# Reading the interface of a minibinder and a luciferase-like protein

The starting design is a 63-residue minibinder with three helices, set against a bacterial luciferase-like domain-containing protein. All structures and binding outcomes here come from computation, not from measurement.

Target sequence: MKFGILLPTREVVISGRSDPGSIYKLGDRAEELGFHSVWVGDSITAKPRLEALTTLAAVGARTRRVRLGTAVFLAALRNPILLAHMTASLDWLTGGRVDLGIGYSRPNDPAQEQEFQMLGLSADKRIKMSEELVQVMRRLWRENDVSHGGAFYRFEHVTLEPKPVQPGGLPIWLASNNVEPGLKRVGRMGDGWLNNITKPDLYRECWEKIRAYASEAGRDPGAIQPGLYLTCAAGGKEALAEGQSFLAQYYNRPYEAVAKAMLCVTGTWDEVIDRIEAYREAGARTVVIRFATRDQIGHLEACAESFAKRGLH

Starting binder sequence: DKYTEDELMDELIDLAHMMNDTDEDDEEENEKIQKKLKEIIRRSGKSKDEVLFYVSQIQDFLF

Computed backbone of the complex, before any changes:
Amino acid sequence: MKFGILLPTREVVISGRSDPGSIYKLGDRAEELGFHSVWVGDSITAKPRLEALTTLAAVGARTRRVRLGTAVFLAALRNPILLAHMTASLDWLTGGRVDLGIGYSRPNDPAQEQEFQMLGLSADKRIKMSEELVQVMRRLWRENDVSHGGAFYRFEHVTLEPKPVQPGGLPIWLASNNVEPGLKRVGRMGDGWLNNITKPDLYRECWEKIRAYASEAGRDPGAIQPGLYLTCAAGGKEALAEGQSFLAQYYNRPYEAVAKAMLCVTGTWDEVIDRIEAYREAGARTVVIRFATRDQIGHLEACAESFAKRGLH
Amino acid sequence: DKYTEDELMDELIDLAHMMNDTDEDDEEENEKIQKKLKEIIRRSGKSKDEVLFYVSQIQDFLF
Repeated sequence: MKFGILLPTREVVISGRSDPGSIYKLGDRAEELGFHSVWVGDSITAKPRLEALTTLAAVGARTRRVRLGTAVFLAALRNPILLAHMTASLDWLTGGRVDLGIGYSRPNDPAQEQEFQMLGLSADKRIKMSEELVQVMRRLWRENDVSHGGAFYRFEHVTLEPKPVQPGGLPIWLASNNVEPGLKRVGRMGDGWLNNITKPDLYRECWEKIRAYASEAGRDPGAIQPGLYLTCAAGGKEALAEGQSFLAQYYNRPYEAVAKAMLCVTGTWDEVIDRIEAYREAGARTVVIRFATRDQIGHLEACAESFAKRGLH
Repeated sequence: DKYTEDELMDELIDLAHMMNDTDEDDEEENEKIQKKLKEIIRRSGKSKDEVLFYVSQIQDFLF
């Protein structure tokens, strides 16, 4: 089981912090503690935070081994030529440590719809835009003199250099919960799968479908990395209460509503680990852990200690 | 033929996921969405506006 952590890029805006050391310390310490990866979320104006690729570049310059990922990047908000150039450059600078997790936004949210509109884009076909964007980026990463004439992107004779260090380009993880077209998309074109599915048996069912869709598309199902995005607050009663308060503030909703709709695990570290083990048995192999706390470094330390005691690290 | 509270919540979560992962012009998937919405309205006794309000609350937490 590979464990990564989410860096609190939105929390720096929410708290008004101006100390980049809070991000750097987490990245450095996660690597020192043997975490496999660090991850960042993405938003431009809807849920303001540090820009994802810029943050990964800064953290990647300080680290040597940890993988650097997005969970998840709103790729359709970017020009695909510029994005392919930026991601190839980031991969080169970090020695091939970049994973690109892609999400599709929520156009029924006015703030997210406005995000597309401010950039001169329409959210109406954001999923189809993202599918074409993935195809275009893979070509630009692999080939010279690329010409493309699709529904959303048109250009002729583009060569981008440098190419990514990773053979064939960056691994692209696709976000999907329990929705057939999304699972099919992961199977057909994803190098990884990210989700926050709240039940391990539902996770198993979805993973089996992804593998079947991959086979139907002529792909090796073993080429797709089964991931999980897990929010937790762990420790004693004070850590539990603080985590519930943190999530309620973060989403501006009662904790009970949040926990019903997304994967949140609160309790002792043994209870968190038991829940992760249930997902491992269901097929998960990578877990991106989001700490629901205002003490990120303290949770990171406690997580690593507890995982080591249970033989996970 | 009414939902339990847990069954209704599961149906609303499924509808929220379907709506989040469907482009506006996907006729086949939007037909499935409308069918599910109508069934939830019928079995819950809630108005269309009430159902869509609950779905919008859930959508804020999804990938």

The binder's first helix runs from target K260 to target V179, and the following acidic loop meets the target's basic stretch, K125 to K128. On the third helix, binder D60 pairs with target K47 and R253, while binder F61 and the terminal F63 rest against largely nonpolar surfaces.

Each mutant is built from and compared with the parent sequence, the best design so far.

## The acidic loop and the chain ends

What follows from changing D to A at position 6 and D to E at position 23?

Prediction: Computed binding goes down, and the parent sequence stays. In the first helix, A6 loses the salt bridge to target K260. In the loop, E23 keeps the aspartate's bonds, but binder E24 loses its backbone hydrogen bond to target D124. Either change could be responsible.

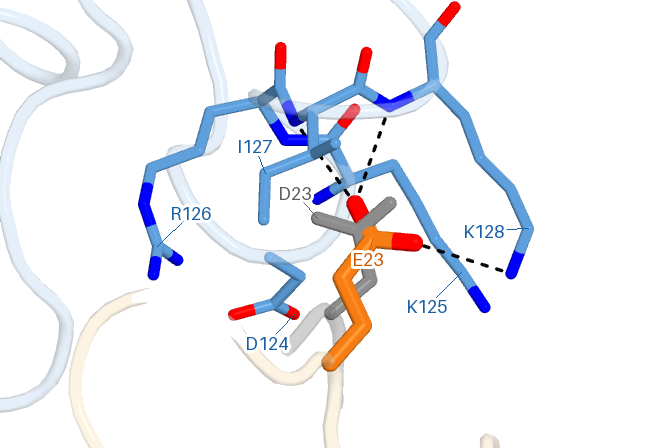
D to E at position 23, with the old side chain gray, the new one orange and target D124 to K128 blue. In every panel, a dashed line is a polar contact in that particular model; the text goes by what most predictions agree on, which may be fewer bonds.

What about D to P at position 23?

Prediction: This change is predicted to strengthen binding and is carried forward. Proline gives up hydrogen bonds to the backbone of target R126 to K128 and a salt bridge to K128, lying instead against target I127, K128 and P181. Its rigid, nonpolar ring may suit that surface and steady the loop.

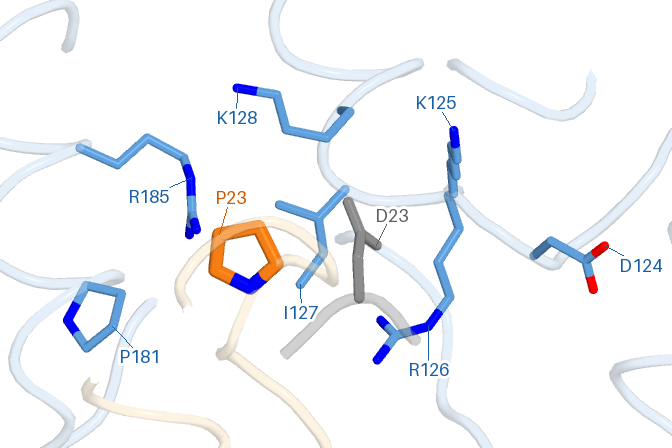
D to P at position 23, near target I127, K128 and P181.

How does a mutant fare with D to E at position 60 and L to D at position 62?

Prediction: The modelled interaction gets weaker, so neither change is kept. Binder D60, by now paired with target K47 and R106, gives way to a glutamate that lacks those salt bridges and approaches the negative target D109. Tail position 62 only grazes the target with either residue. Charge repulsion may contribute, but this mutant cannot separate the changes.

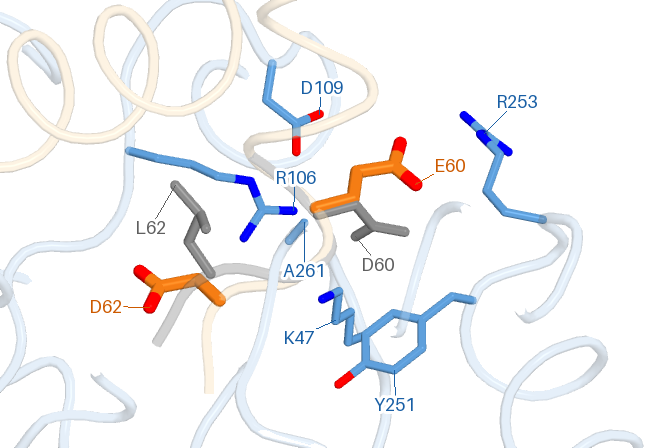
D to E at position 60 and L to D at position 62, near target K47, R106, D109 and Y251.

What does E to L at position 24 do?

Prediction: Predicted affinity is lower, and E24 stays. This loop residue trades contact with target K125 for contact with target D124. An acid probably suits the mostly basic stretch better than a hydrocarbon does.

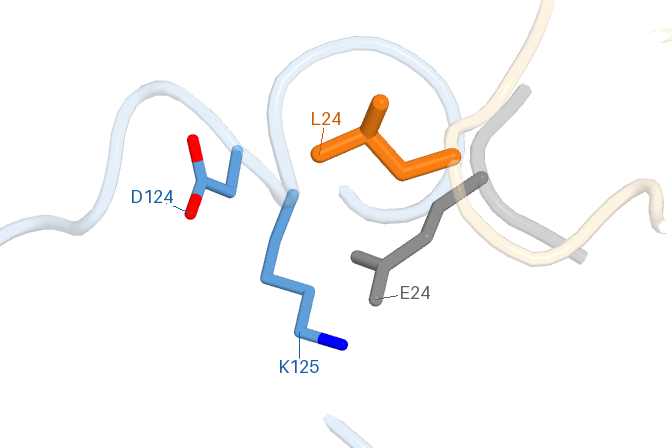
E to L at position 24, beside target D124 and K125.

## The end of the first helix, its loop and the tail

What happens with N to L at position 20 and D to A at position 25?

Prediction: Computed binding falls sharply, and both changes are dropped. Near the end of the first helix, L20 retains the backbone hydrogen bond to target R126 and adds contact with target R106. In the loop, A25 loses the packing and salt bridge with target K128. That loss is a plausible cause, though neither change is tested alone.

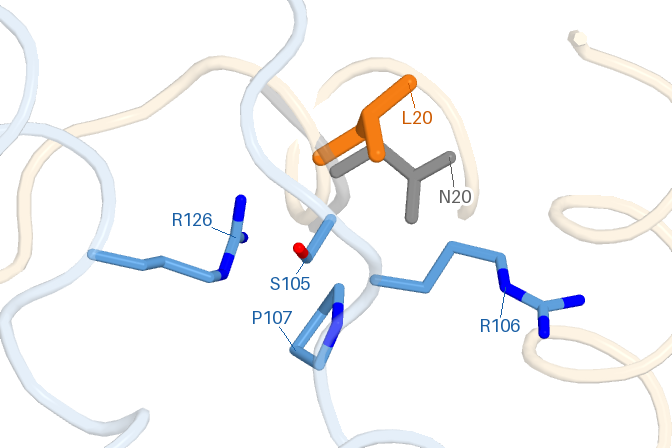
N to L at position 20, near target R106 and R126.

And with N to K at position 20 and F to L at position 63?

Prediction: Predicted affinity is higher, making this the parent sequence. Binder K20 keeps the backbone bond to target R126 and also hydrogen-bonds to the backbone of target S105. The smaller L63 still lies against target L194, N195 and Y229, but no longer reaches A71, V72 or A175. The gain could come from either site.

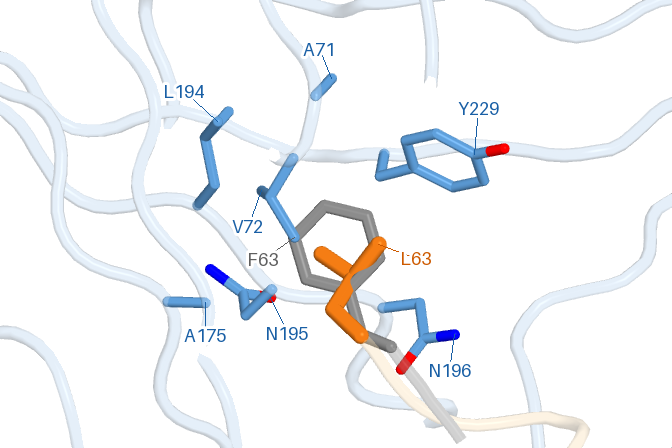
F to L at position 63, among target V72, A175, L194, N195 and Y229.

What is the effect of D to L at position 21?

Prediction: It is predicted to weaken binding greatly and is discarded. Binder D21 sits against target V179 at the end of the first helix. The mutant cannot be placed reliably on the target, so its contacts are unknown. Leucine may be too bulky or too nonpolar here.

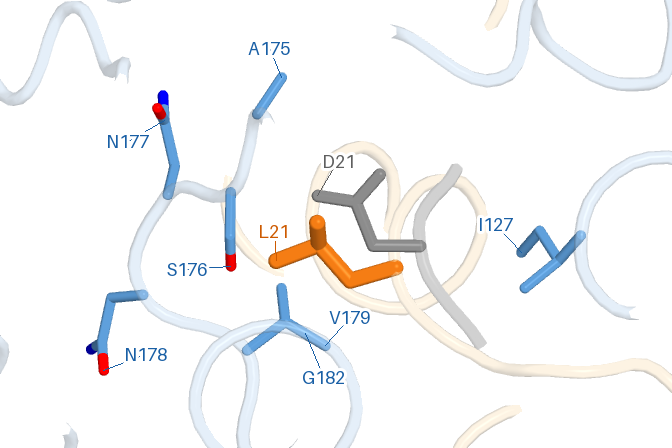
D to L at position 21, overlaid on the parent sequence's pose near target N177, V179 and G182.

## The helical faces

What comes of D to Q at position 10 and D to F at position 60?

Prediction: The modelled interaction gets much weaker, and the parent sequence stands. In the first helix, Q10 loses the salt bridge to target K260. Binder F60 still touches target Y251 but cannot form salt bridges with target K47 and R106, and the binder shifts. Removing charge pairs at both sites probably loosens its hold, in unknown shares.

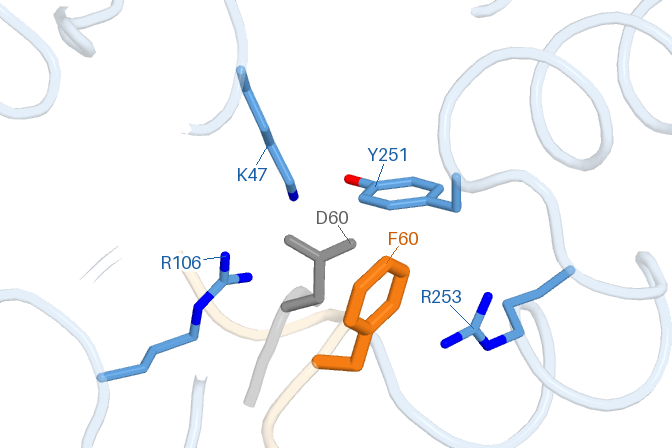
D to F at position 60, near target K47, R106, Y251 and R253.

How about E to M at position 29 and F to M at position 61?

Prediction: Computed binding goes up, and both changes are carried forward. In the second helix, M29 touches target P181 as glutamate did. Binder M61 keeps phenylalanine's partners, target Y251, R253, V258, A261 and M262. Elsewhere, binder H17 and D21 gain hydrogen bonds to target N178 and the N177 backbone, respectively, while binder K20 loses its bond to target S105. Flexible, nonpolar methionines may let the interface settle better, but neither earns the credit alone.

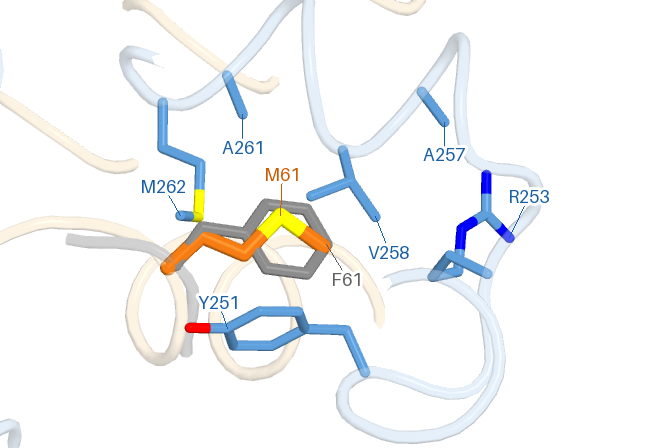
F to M at position 61, among target Y251, R253, V258, A261 and M262.

What does M to L at position 9 do?

Prediction: Predicted affinity is about the same, so M9 stays. Both side chains reach from the first helix to target A257 and K260, which suggests either nonpolar shape serves.

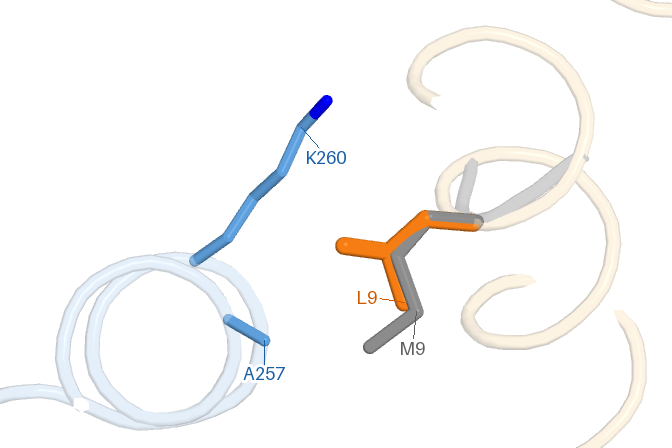
M to L at position 9, beside target A257 and K260.

What if M to L at position 9 comes with D to E at position 60?

Prediction: Computed binding hardly moves, and neither change is adopted. Binder L9 again matches methionine's contacts. Binder E60 keeps the salt bridge to target K47 and still touches target R106 and Y251, although the bridge to R106 is gone.

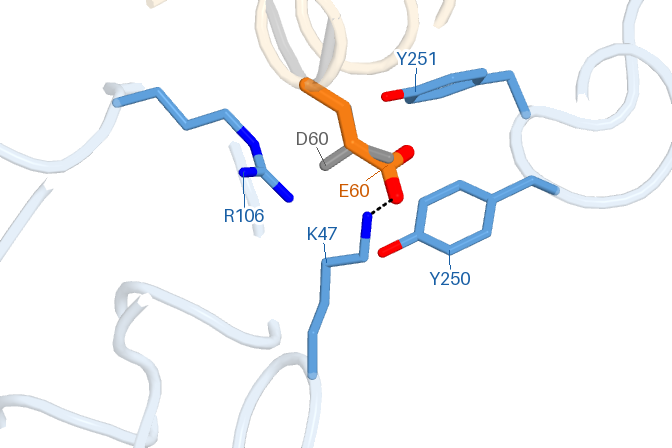
D to E at position 60, near target K47, R106, Y250 and Y251.

And D to E at position 60 alone?

Prediction: The modelled interaction is essentially unchanged, and D60 remains. Glutamate again bridges to target K47 but not R106, and binder D6 loses its bridge to target K260. The longer acid seems tolerated. This casts suspicion on D62 in the earlier pairing, though the parent sequence differed then.

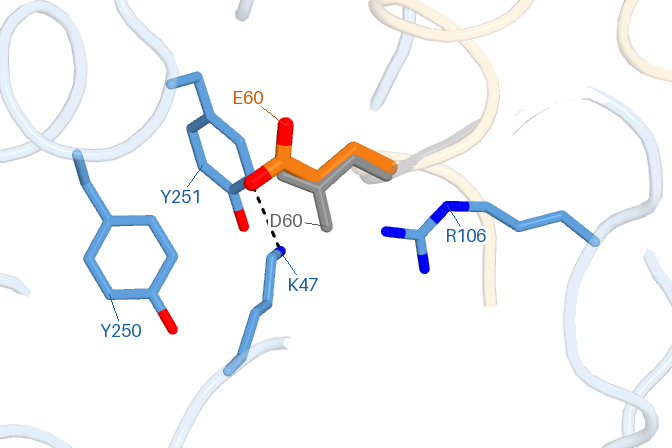
D to E at position 60, with target K47, R106 and Y251 alongside.

## The rim, the first helix and the tail

What follows from T to S at position 22 and S to A at position 56?

Prediction: Computed binding holds roughly level, leaving the parent sequence in place. Loop position 22 only brushes target I127 and V179 either way, and third-helix position 56 keeps touching target D109. Trimming these small side chains appears to matter little.

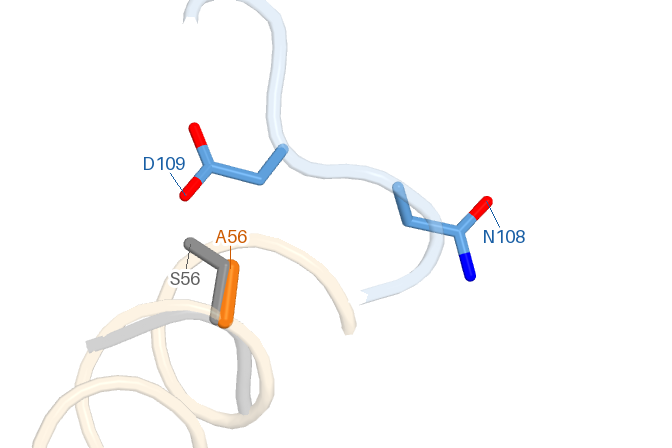
S to A at position 56, beside target N108 and D109.

How does Y to E at position 54 fare?

Prediction: Predicted affinity stays similar, and Y54 is retained. This third-helix tyrosine has no lasting target contact, whereas glutamate forms a salt bridge with target R253. The contacts do not explain why that brings no benefit.

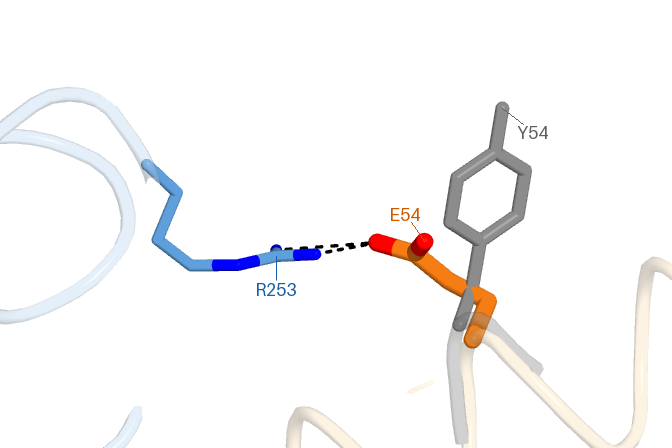
Y to E at position 54, beside target R253.

What happens with D to N at position 21 and L to S at position 63?

Prediction: The pair is predicted to weaken binding severely and is not kept. Binder N21 still touches target V179 but loses the hydrogen bond to the backbone of target N177. Small, polar S63 gives up the packing against target L194, N195 and Y229 and the backbone bond to target N196. Both losses plausibly matter, but their effects are not separated.

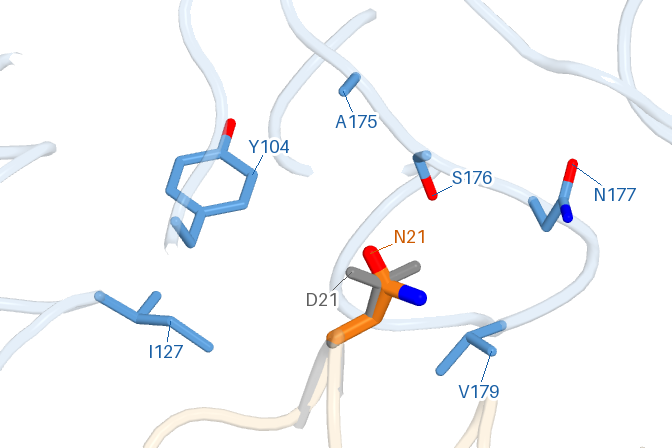
D to N at position 21, near target S176, N177 and V179.

## The whole interface

The best design carries N to K at position 20, D to P at position 23, E to M at position 29, F to M at position 61 and F to L at position 63. Its predicted affinity is far higher than the starting design's, and its interface is modelled with confidence.

Final binder sequence: DKYTEDELMDELIDLAHMMKDTPEDDEEMNEKIQKKLKEIIRRSGKSKDEVLFYVSQIQDMLL

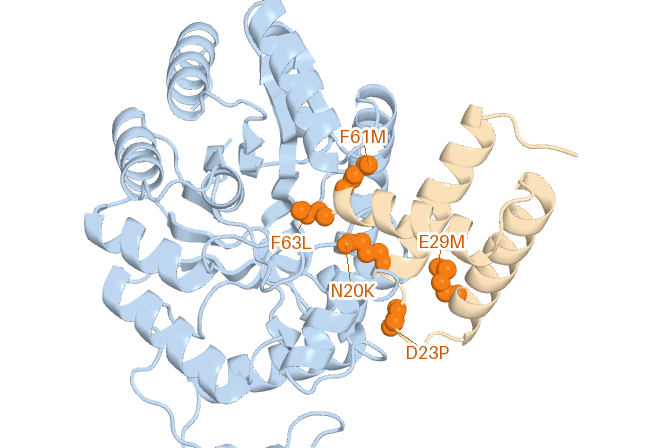
The final complex, with the target pale blue, the binder pale orange and side chains that differ from the start as orange spheres.

The predictions favor acids facing the target's basic patches: binder D10 at target K260, binder E24 and D25 along target K125 to K128, and D or E at position 60 by target K47 and R106. They also favor aspartate at position 21, against target N177 and V179.

Nonpolar packing carries much of the rest. The favored residues are proline at position 23 against target I127 and P181, M or L at position 9, and, from paired changes, methionines at 29 and 61 and leucine at 63 together with lysine at 20.

The predictions argue against leucine at position 21 or 24. Less certainly, because the changes come in pairs, they disfavor removing the acids at 10, 25 and 60, adding one at 62, or placing a small polar residue at 63.